The target is a HicA family toxin of a type II toxin-antitoxin system, from Clostridia: MGEKLPVISGKDLVKFFLKNGCELKRVKGSHHVILSKFNNQIFVVPVHSNEKIDRGLLKAIIKQSGLDMDQFIDMIKV

The starting binder is a nanobody (VHH): QVQLQESGGGLVQPGGSLRLSCAASGSTSRIFATGWYRQPPGKQREWVATIFSNGRTNYADSVKGRFAISRDNAKNTVYLQMNDLKPEDTAVYYCNAIYPGRESWGQGTQVTVSS

Modelled complex:
Amino acid sequence: MGEKLPVISGKDLVKFFLKNGCELKRVKGSHHVILSKFNNQIFVVPVHSNEKIDRGLLKAIIKQSGLDMDQFIDMIKV
Amino acid sequence: QVQLQESGGGLVQPGGSLRLSCAASGSTSRIFATGWYRQPPGKQREWVATIFSNGRTNYADSVKGRFAISRDNAKNTVYLQMNDLKPEDTAVYYCNAIYPGRESWGQGTQVTVSS
């Protein structure tokens, strides 16, 4: 049983980041522009209704936010 | 329900060193990141460094190579070792702990670097 990347929508991923101290800077179309609390860098989460984010894109977003994947997985369980 | 207490600030000359402490109490087992921020006089609060629960660290470019963040889990305390201090490092330094769905801030400690 290996570590599994959760299936999550862009909407819920934005909620996750804001709940954990990140700041929503602006929304342009589907692009939610977020300032990361973890590395002070701007990154974008695409939000398309309740559609789930592709796994590759999710990995890229998590890396851009300054979290490692194990931390992300641990944080979303709560 | 995490309370943070900073200490270790003071007045130092340029080139000097200080070690700041951020002692955590309360429900500390779920803290996944602790960070240091600073607010220079008349400026906005800015990020300095972060340490994650797994030990990984990140630093602002302005402090890389001079500051080191570390943790002592037995004491529930995160440290910021500040070396080669410069006048532009003068600020109130705050610690911040992030845990699931919440964050806590300390009250701040003054660091003044002046000749």

The site on the target includes helical residues K19, N20, D70, Q71, D74 and M75, strand residue N40, and loop residues G21, K37, F38, N39, G66, L67, D68 and V78. Numbering runs sequentially along each chain, without an antibody scheme. Every structure and outcome here comes from a model's calculation, and none from an experiment. Each candidate is compared with the baseline, the best design so far.

The starting binder has no reliable pose on the target. What happens with S to K at position 53 in CDR2, together with G to D at position 101 in CDR3?

Prediction: Computed binding stays about the same. The pose remains uncertain, so the pair teaches little, and neither change is kept.

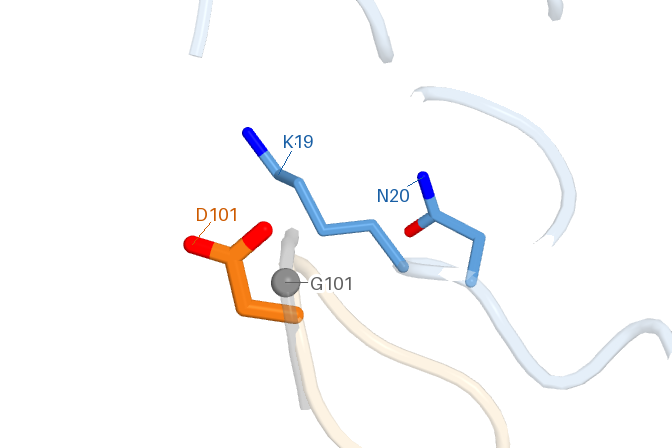
G to D at position 101 near target K19 and N20, with the old side chain gray, the new one orange and target residues blue. Each close-up shows one of several predicted models, with close polar atoms joined by dashes; the text goes by what most predictions agree on, which may be fewer bonds.

Binder N54, in CDR2, likewise has no dependable contacts. How does N to R at position 54 fare?

Prediction: The calculation favors it, and it becomes the baseline. A confident pose appears, with R54 resting against target D70 and forming a salt bridge with D74. A long, positive side chain plausibly anchors the binder on this acidic helix.

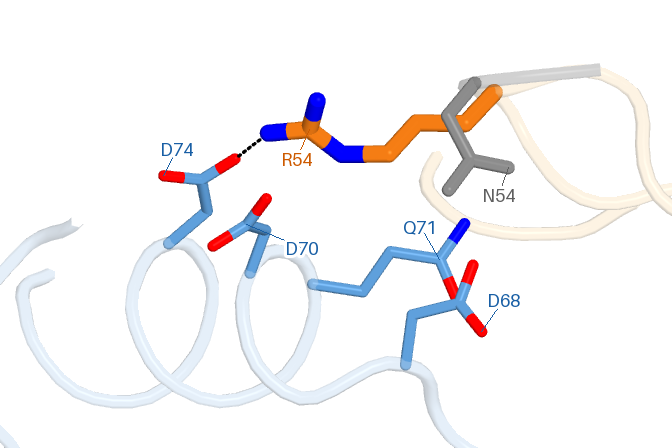
N to R at position 54, with target D68, D70, Q71 and D74.

With binder R54 now against target D70 and D74, what does R to F at position 54 do?

Prediction: Predicted affinity falls sharply, and the pose becomes uncertain again. Phenylalanine offers bulk but no charge or hydrogen bonds, probably a poor match for aspartates.

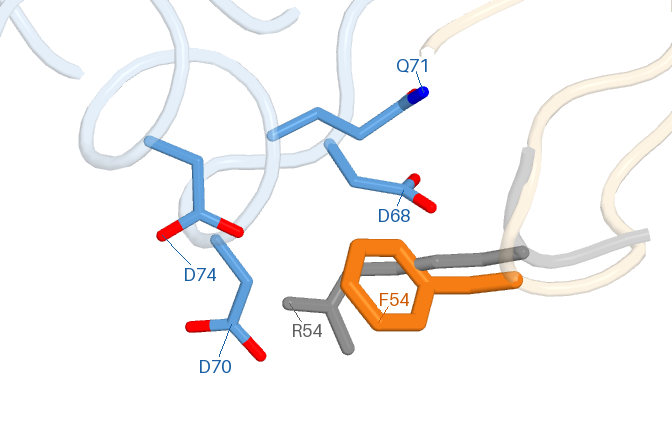
R to F at position 54, with target D68, D70, Q71 and D74.

In CDR1, binder F32 lies against target D74 and M75. What about F to M at position 32?

Prediction: Computed binding goes down, and the model no longer settles on a pose. Methionine is also hydrophobic, so its shape or flexibility may be the difficulty.

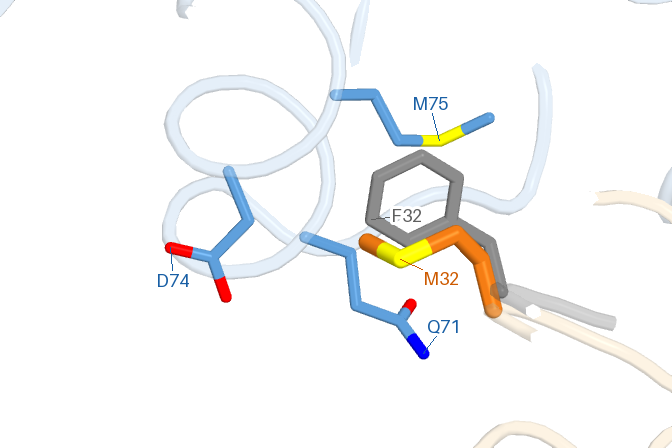
F to M at position 32, beside target Q71, D74 and M75.

Binder F52, in CDR2, nestles among target F38, L67 and Q71. How does the site respond to F to W at position 52?

Prediction: The change is computed to be very unfavorable, leaving no reliable pose. The larger ring system may not fit between these neighbors.

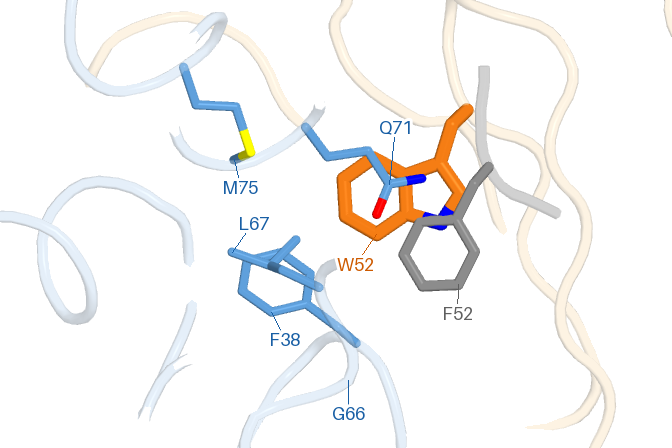
F to W at position 52, among target F38, G66, L67, Q71 and M75.

From CDR3, binder I98 touches target N20, K37 and F38. What follows from I to V at position 98?

Prediction: Predicted affinity holds roughly steady, and the baseline stays. V98 keeps the same partners, while binder A33 settles against target F38. A slightly smaller nonpolar side chain seems to serve as well.

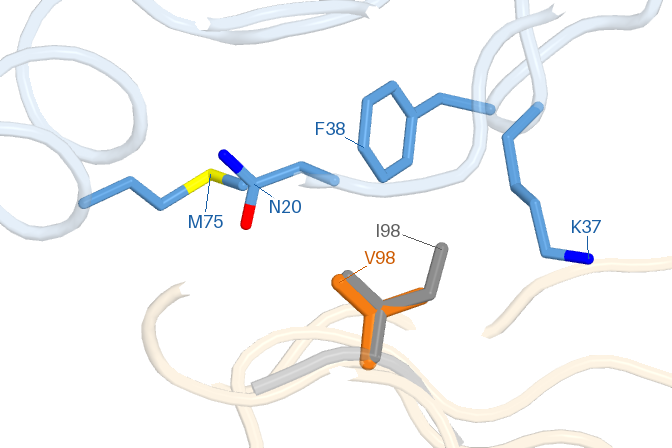
I to V at position 98, with target N20, K37, F38 and M75.

Binder A33, in CDR1, only grazes target F38. Binder R56, in CDR2, lies against target D68, forms a salt bridge with it and hydrogen-bonds to the G66 backbone. What comes of A to R at position 33 plus R to K at position 56?

Prediction: The calculation strongly disfavors the pair, and confidence in the pose disappears. R33 might crowd target F38, or K56 might fail to reproduce arginine's bonds; the effects cannot be separated.

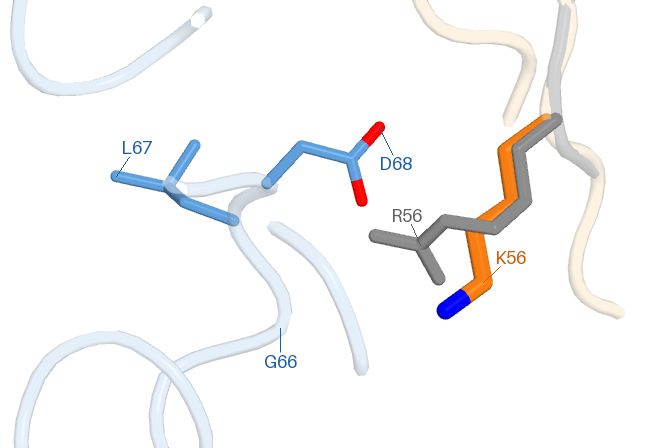
R to K at position 56, laid onto the earlier design's pose, with target G66, L67 and D68.

Returning to binder F32, against target D74 and M75, how does F to L at position 32 compare?

Prediction: Predicted affinity falls, with no dependable pose. As with methionine, being hydrophobic does not appear sufficient in this baseline.

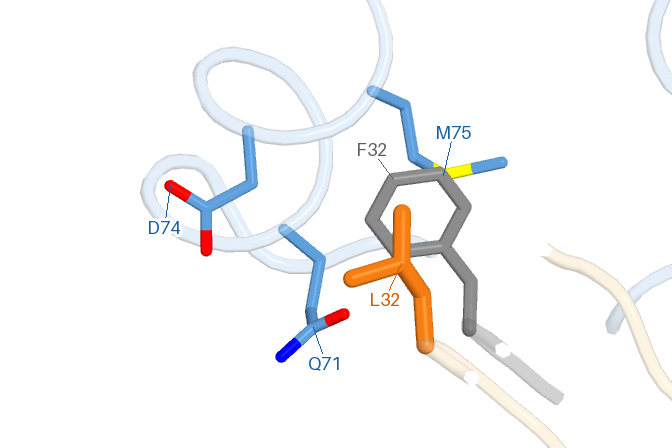
F to L at position 32, beside target Q71, D74 and M75.

Binder I98 still contacts target N20, K37 and F38. What is the effect of I to K at position 98?

Prediction: Computed binding goes down steeply, and the pose is lost. Unlike valine, lysine brings a positive charge, probably unwelcome beside target K37 and the nonpolar F38.

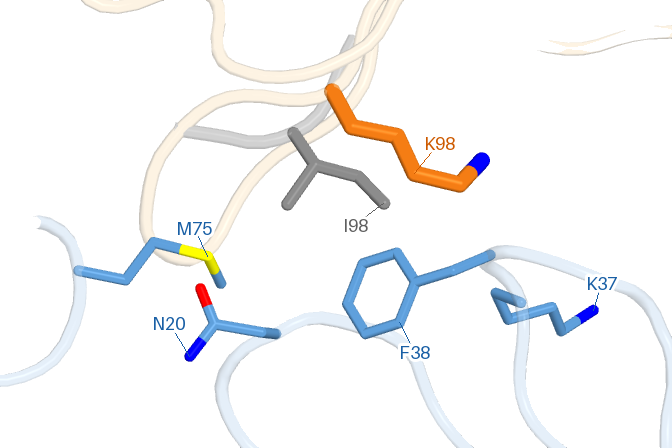
I to K at position 98, with target N20, K37, F38 and M75.

The backbone of binder G101 hydrogen-bonds to target N20. What does the model make of G to R at position 101?

Prediction: The calculation is about neutral, so the change is not kept. R101 leans on target K19, bringing like charges close. The added packing and the repulsion may cancel.

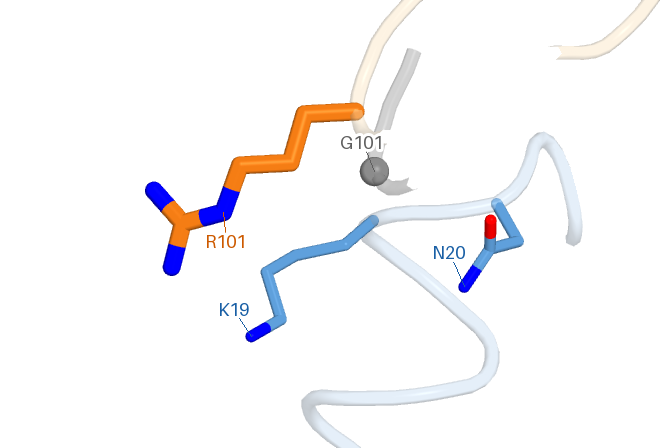
G to R at position 101, near target K19 and N20.

Binder T50, in CDR2, just brushes target K37 and F38. Where does T to Y at position 50 lead?

Prediction: Predicted affinity rises greatly, making this the baseline. Y50 itself only skims target K37, so its own contacts do not explain the gain. However, binder framework residue W47 now hydrogen-bonds to the K37 backbone and rests on F38, while binder R54 gains a backbone hydrogen bond to target Q71. Tyrosine may help seat its neighbors.

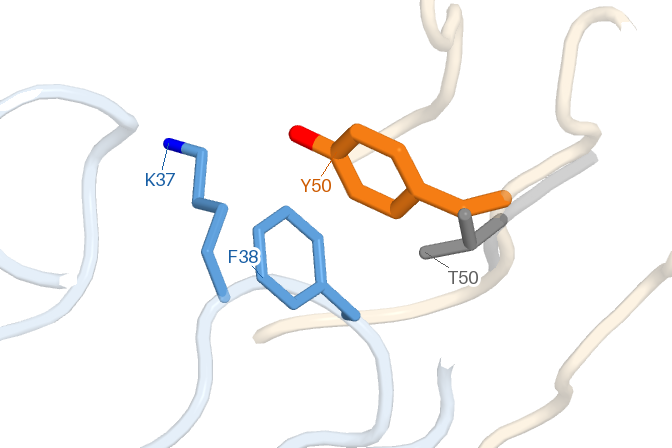
T to Y at position 50, beside target K37 and F38.

In CDR3, binder E103 forms a salt bridge with target K37. What happens with E to Q at position 103?

Prediction: This is computed to be unfavorable. Q103 makes a hydrogen bond to K37 instead, and binder R56 stops packing against target G66. The two side chains have similar shapes, which suggests that the negative charge matters.

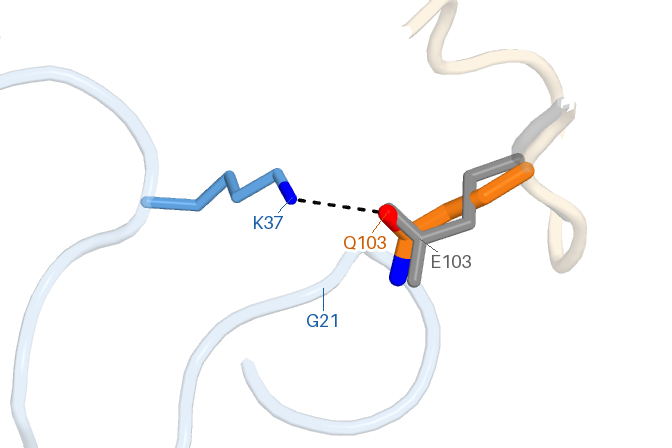
E to Q at position 103, with target G21 and K37.

Binder R54 now lies along target D70 and Q71, with a backbone hydrogen bond to Q71 and a salt bridge to D74. How about R to K at position 54?

Prediction: Computed binding drops a long way. K54 hardly reaches D70 or D74. Binder S53 loses its hydrogen bond to target Q71, and binder R56 and N58 lose their contacts with G66. Charge alone seems insufficient; arginine's reach and broad hydrogen-bonding tip probably help hold the loop in place.

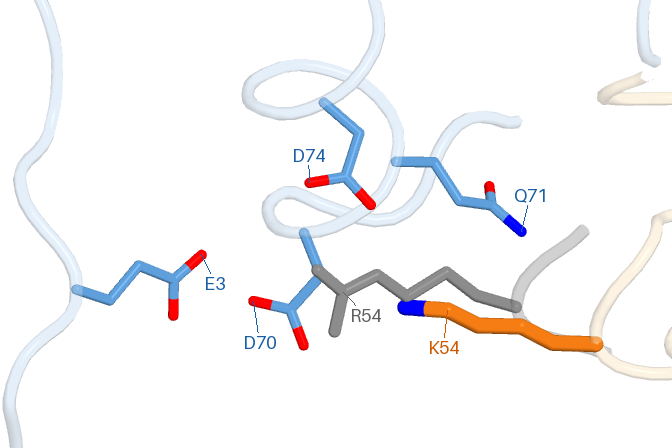
R to K at position 54, with target E3, D70, Q71 and D74.

Binder N58, in CDR2, hydrogen-bonds to the backbone of target F38 and G66 and rests on N39. What does N to V at position 58 do?

Prediction: It is heavily disfavored by the calculation. V58 makes only glancing contact with F38. Binder S53 and R54 lose hydrogen bonds to target Q71, and binder R56 comes away from G66. Valine's side chain cannot hydrogen-bond, and losing that link between target loops likely unsettles CDR2.

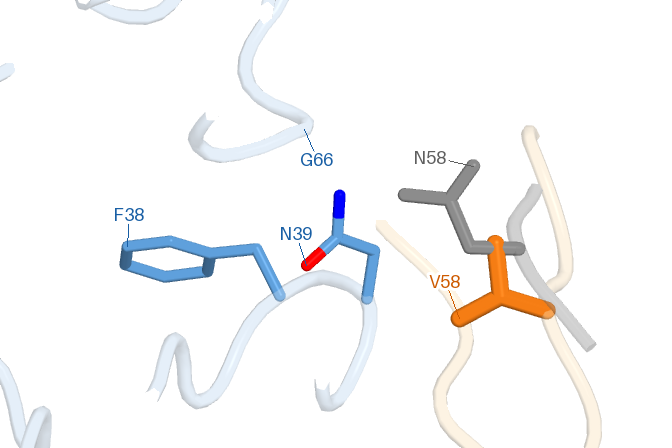
N to V at position 58, with target F38, N39 and G66.

Binder S53 hydrogen-bonds to target Q71, while binder Y99, in CDR3, scarcely meets N20. What results from S to F at position 53 with Y to N at position 99?

Prediction: Predicted affinity falls substantially. F53 only brushes Q71 and D74, and N99 remains marginal at N20. Binder G101 gains a backbone hydrogen bond to N20, but binder F32 leaves target V78, and binder R54 loses its D70 packing and backbone bond to Q71. Replacing the small hydroxyl side chain is a plausible cause, though neither change is isolated.

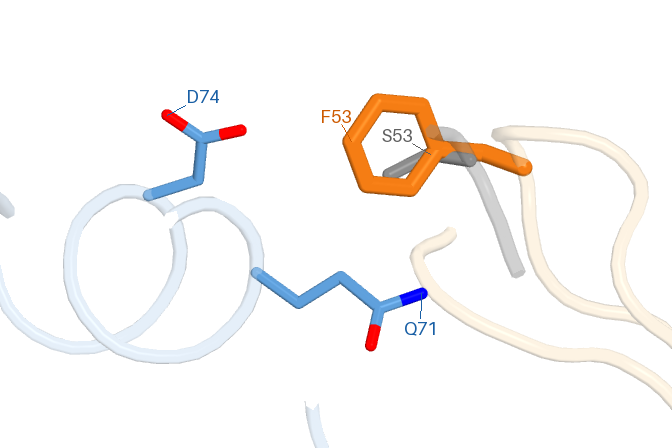
S to F at position 53, beside target Q71 and D74.

Binder F32 now covers target D74, M75 and V78, and binder F52 sits among F38, L67 and Q71. How do F to W at position 32 and F to L at position 52 fare together?

Prediction: Computed binding goes up, and both changes enter the baseline. Each residue keeps its partners, and W32 adds a hydrogen bond to target N20. Binder A33 closes on target F38, while binder I98 leaves it and binder R56 leaves G66. The new bond or an easier fit for leucine could contribute, but the credit belongs to the pair.

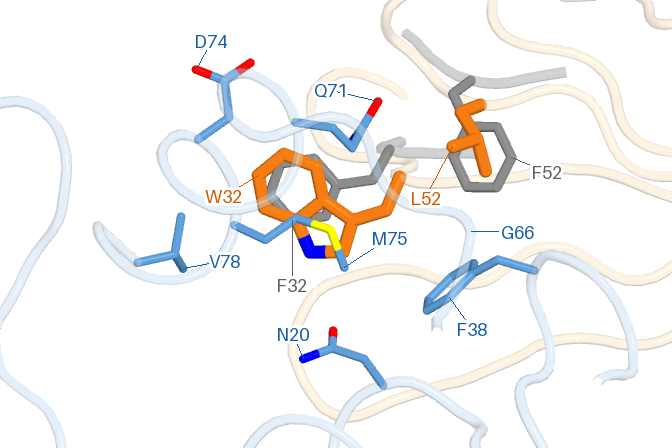
F to W at position 32 and F to L at position 52, with target N20, F38, Q71, D74, M75 and V78.

Binder L52 touches target F38, L67 and Q71, and binder R56 has a salt bridge to D68. What about L to I at position 52 combined with R to W at position 56?

Prediction: The combination is computed to be highly unfavorable. I52 retains only Q71, and W56 packs against D68 with a hydrogen bond replacing the salt bridge. Binder W32 shifts from target D74 toward N20, and binder S53 loses its backbone bond to Q71. Altered branching at 52, lost charge at 56, or both may be responsible.

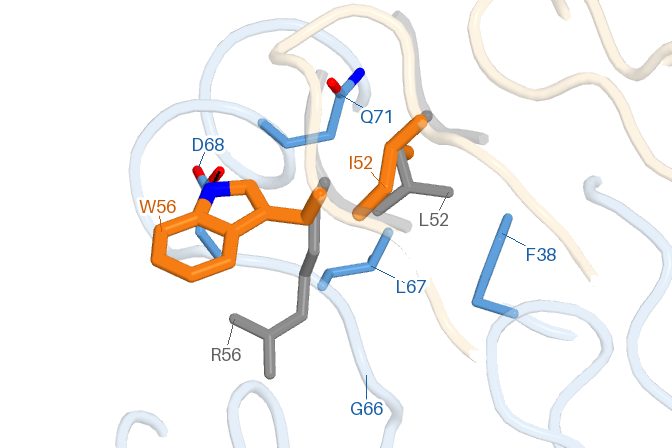
L to I at position 52 and R to W at position 56, with target F38, G66, L67, D68 and Q71.

Binder R54 engages target D70, Q71 and D74, and binder R56 pairs with D68. What follows from R to N at position 54 and R to N at position 56?

Prediction: Predicted affinity falls. N54 hydrogen-bonds to D68 and Q71 and rests on Q71, while N56 finds no lasting partner. Binder W47, L52 and S53 lose contacts with target F38, L67 and Q71, respectively. Neutral hydrogen bonds apparently do not replace the salt bridges.

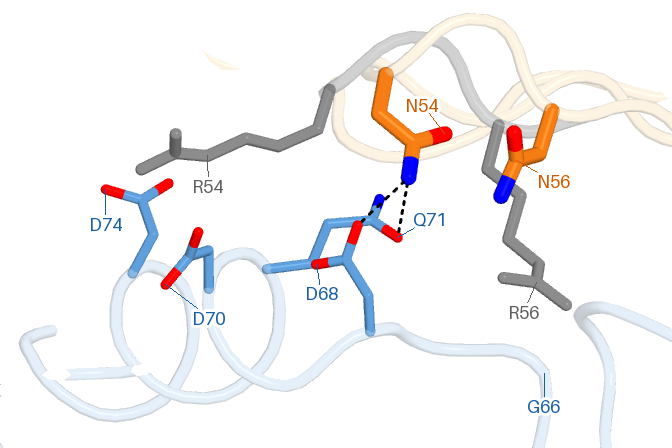
R to N at positions 54 and 56, with target G66, D68, D70, Q71 and D74.

Binder W32 hydrogen-bonds to target N20 and covers D74, M75 and V78. What is the effect of W to V at position 32?

Prediction: Computed binding is essentially unchanged, so W32 stays. V32 touches only M75. Binder R54 gains a salt bridge to target D70, while binder R56 loses its bridge to D68 and binder P100 leaves V78. A large ring thus seems dispensable in this baseline. The contacts do not explain why valine is tolerated when methionine and leucine were not, though those were tried before the changes at 50 and 52.

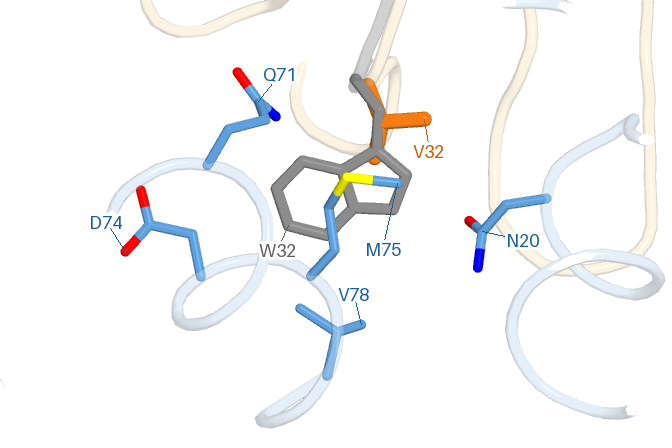
W to V at position 32, with target N20, Q71, D74, M75 and V78.

The best design carries N to R at position 54, T to Y at position 50, F to W at position 32 and F to L at position 52. It has a confident modelled interface and far higher predicted affinity than the start.

Its sequence is: QVQLQESGGGLVQPGGSLRLSCAASGSTSRIWATGWYRQPPGKQREWVAYILSRGRTNYADSVKGRFAISRDNAKNTVYLQMNDLKPEDTAVYYCNAIYPGRESWGQGTQVTVSS

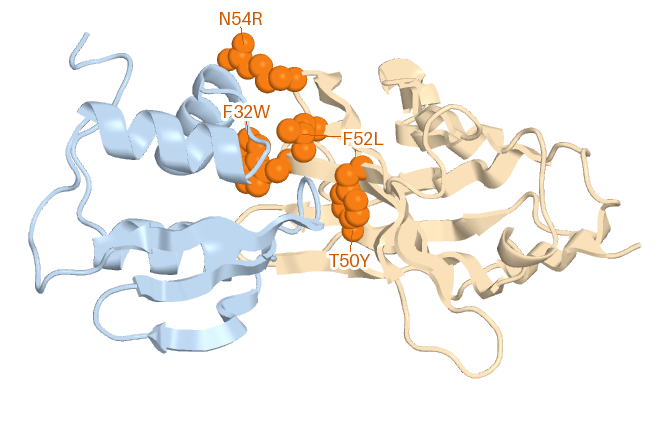
The whole final complex, with the target pale blue, the binder pale orange and side chains that differ from the start as orange spheres.

Against this target, the predictions favor a binder whose CDR2 meets the acidic stretch from D68 to D74. They prefer arginine at binder position 54, facing target D74, over lysine, asparagine or phenylalanine. They also support keeping binder R56 by target D68 and binder S53 by Q71, although these were only altered alongside other changes.

Around target K37, F38 and N39, the calculations favor tyrosine at binder position 50, asparagine at 58 to hydrogen-bond to the backbone, and a negative charge at 103. Binder framework residues Y37 and W47 add hydrogen bonds and packing here. Medium-sized nonpolar side chains suit binder positions 52 (leucine or phenylalanine) and 98 (isoleucine or valine). Position 32, over target M75, accepts tryptophan or valine in the final setting.

The predictions argue against tryptophan at binder position 52, lysine at 98, valine at 58, and giving up the charges that pair with target D74 and K37.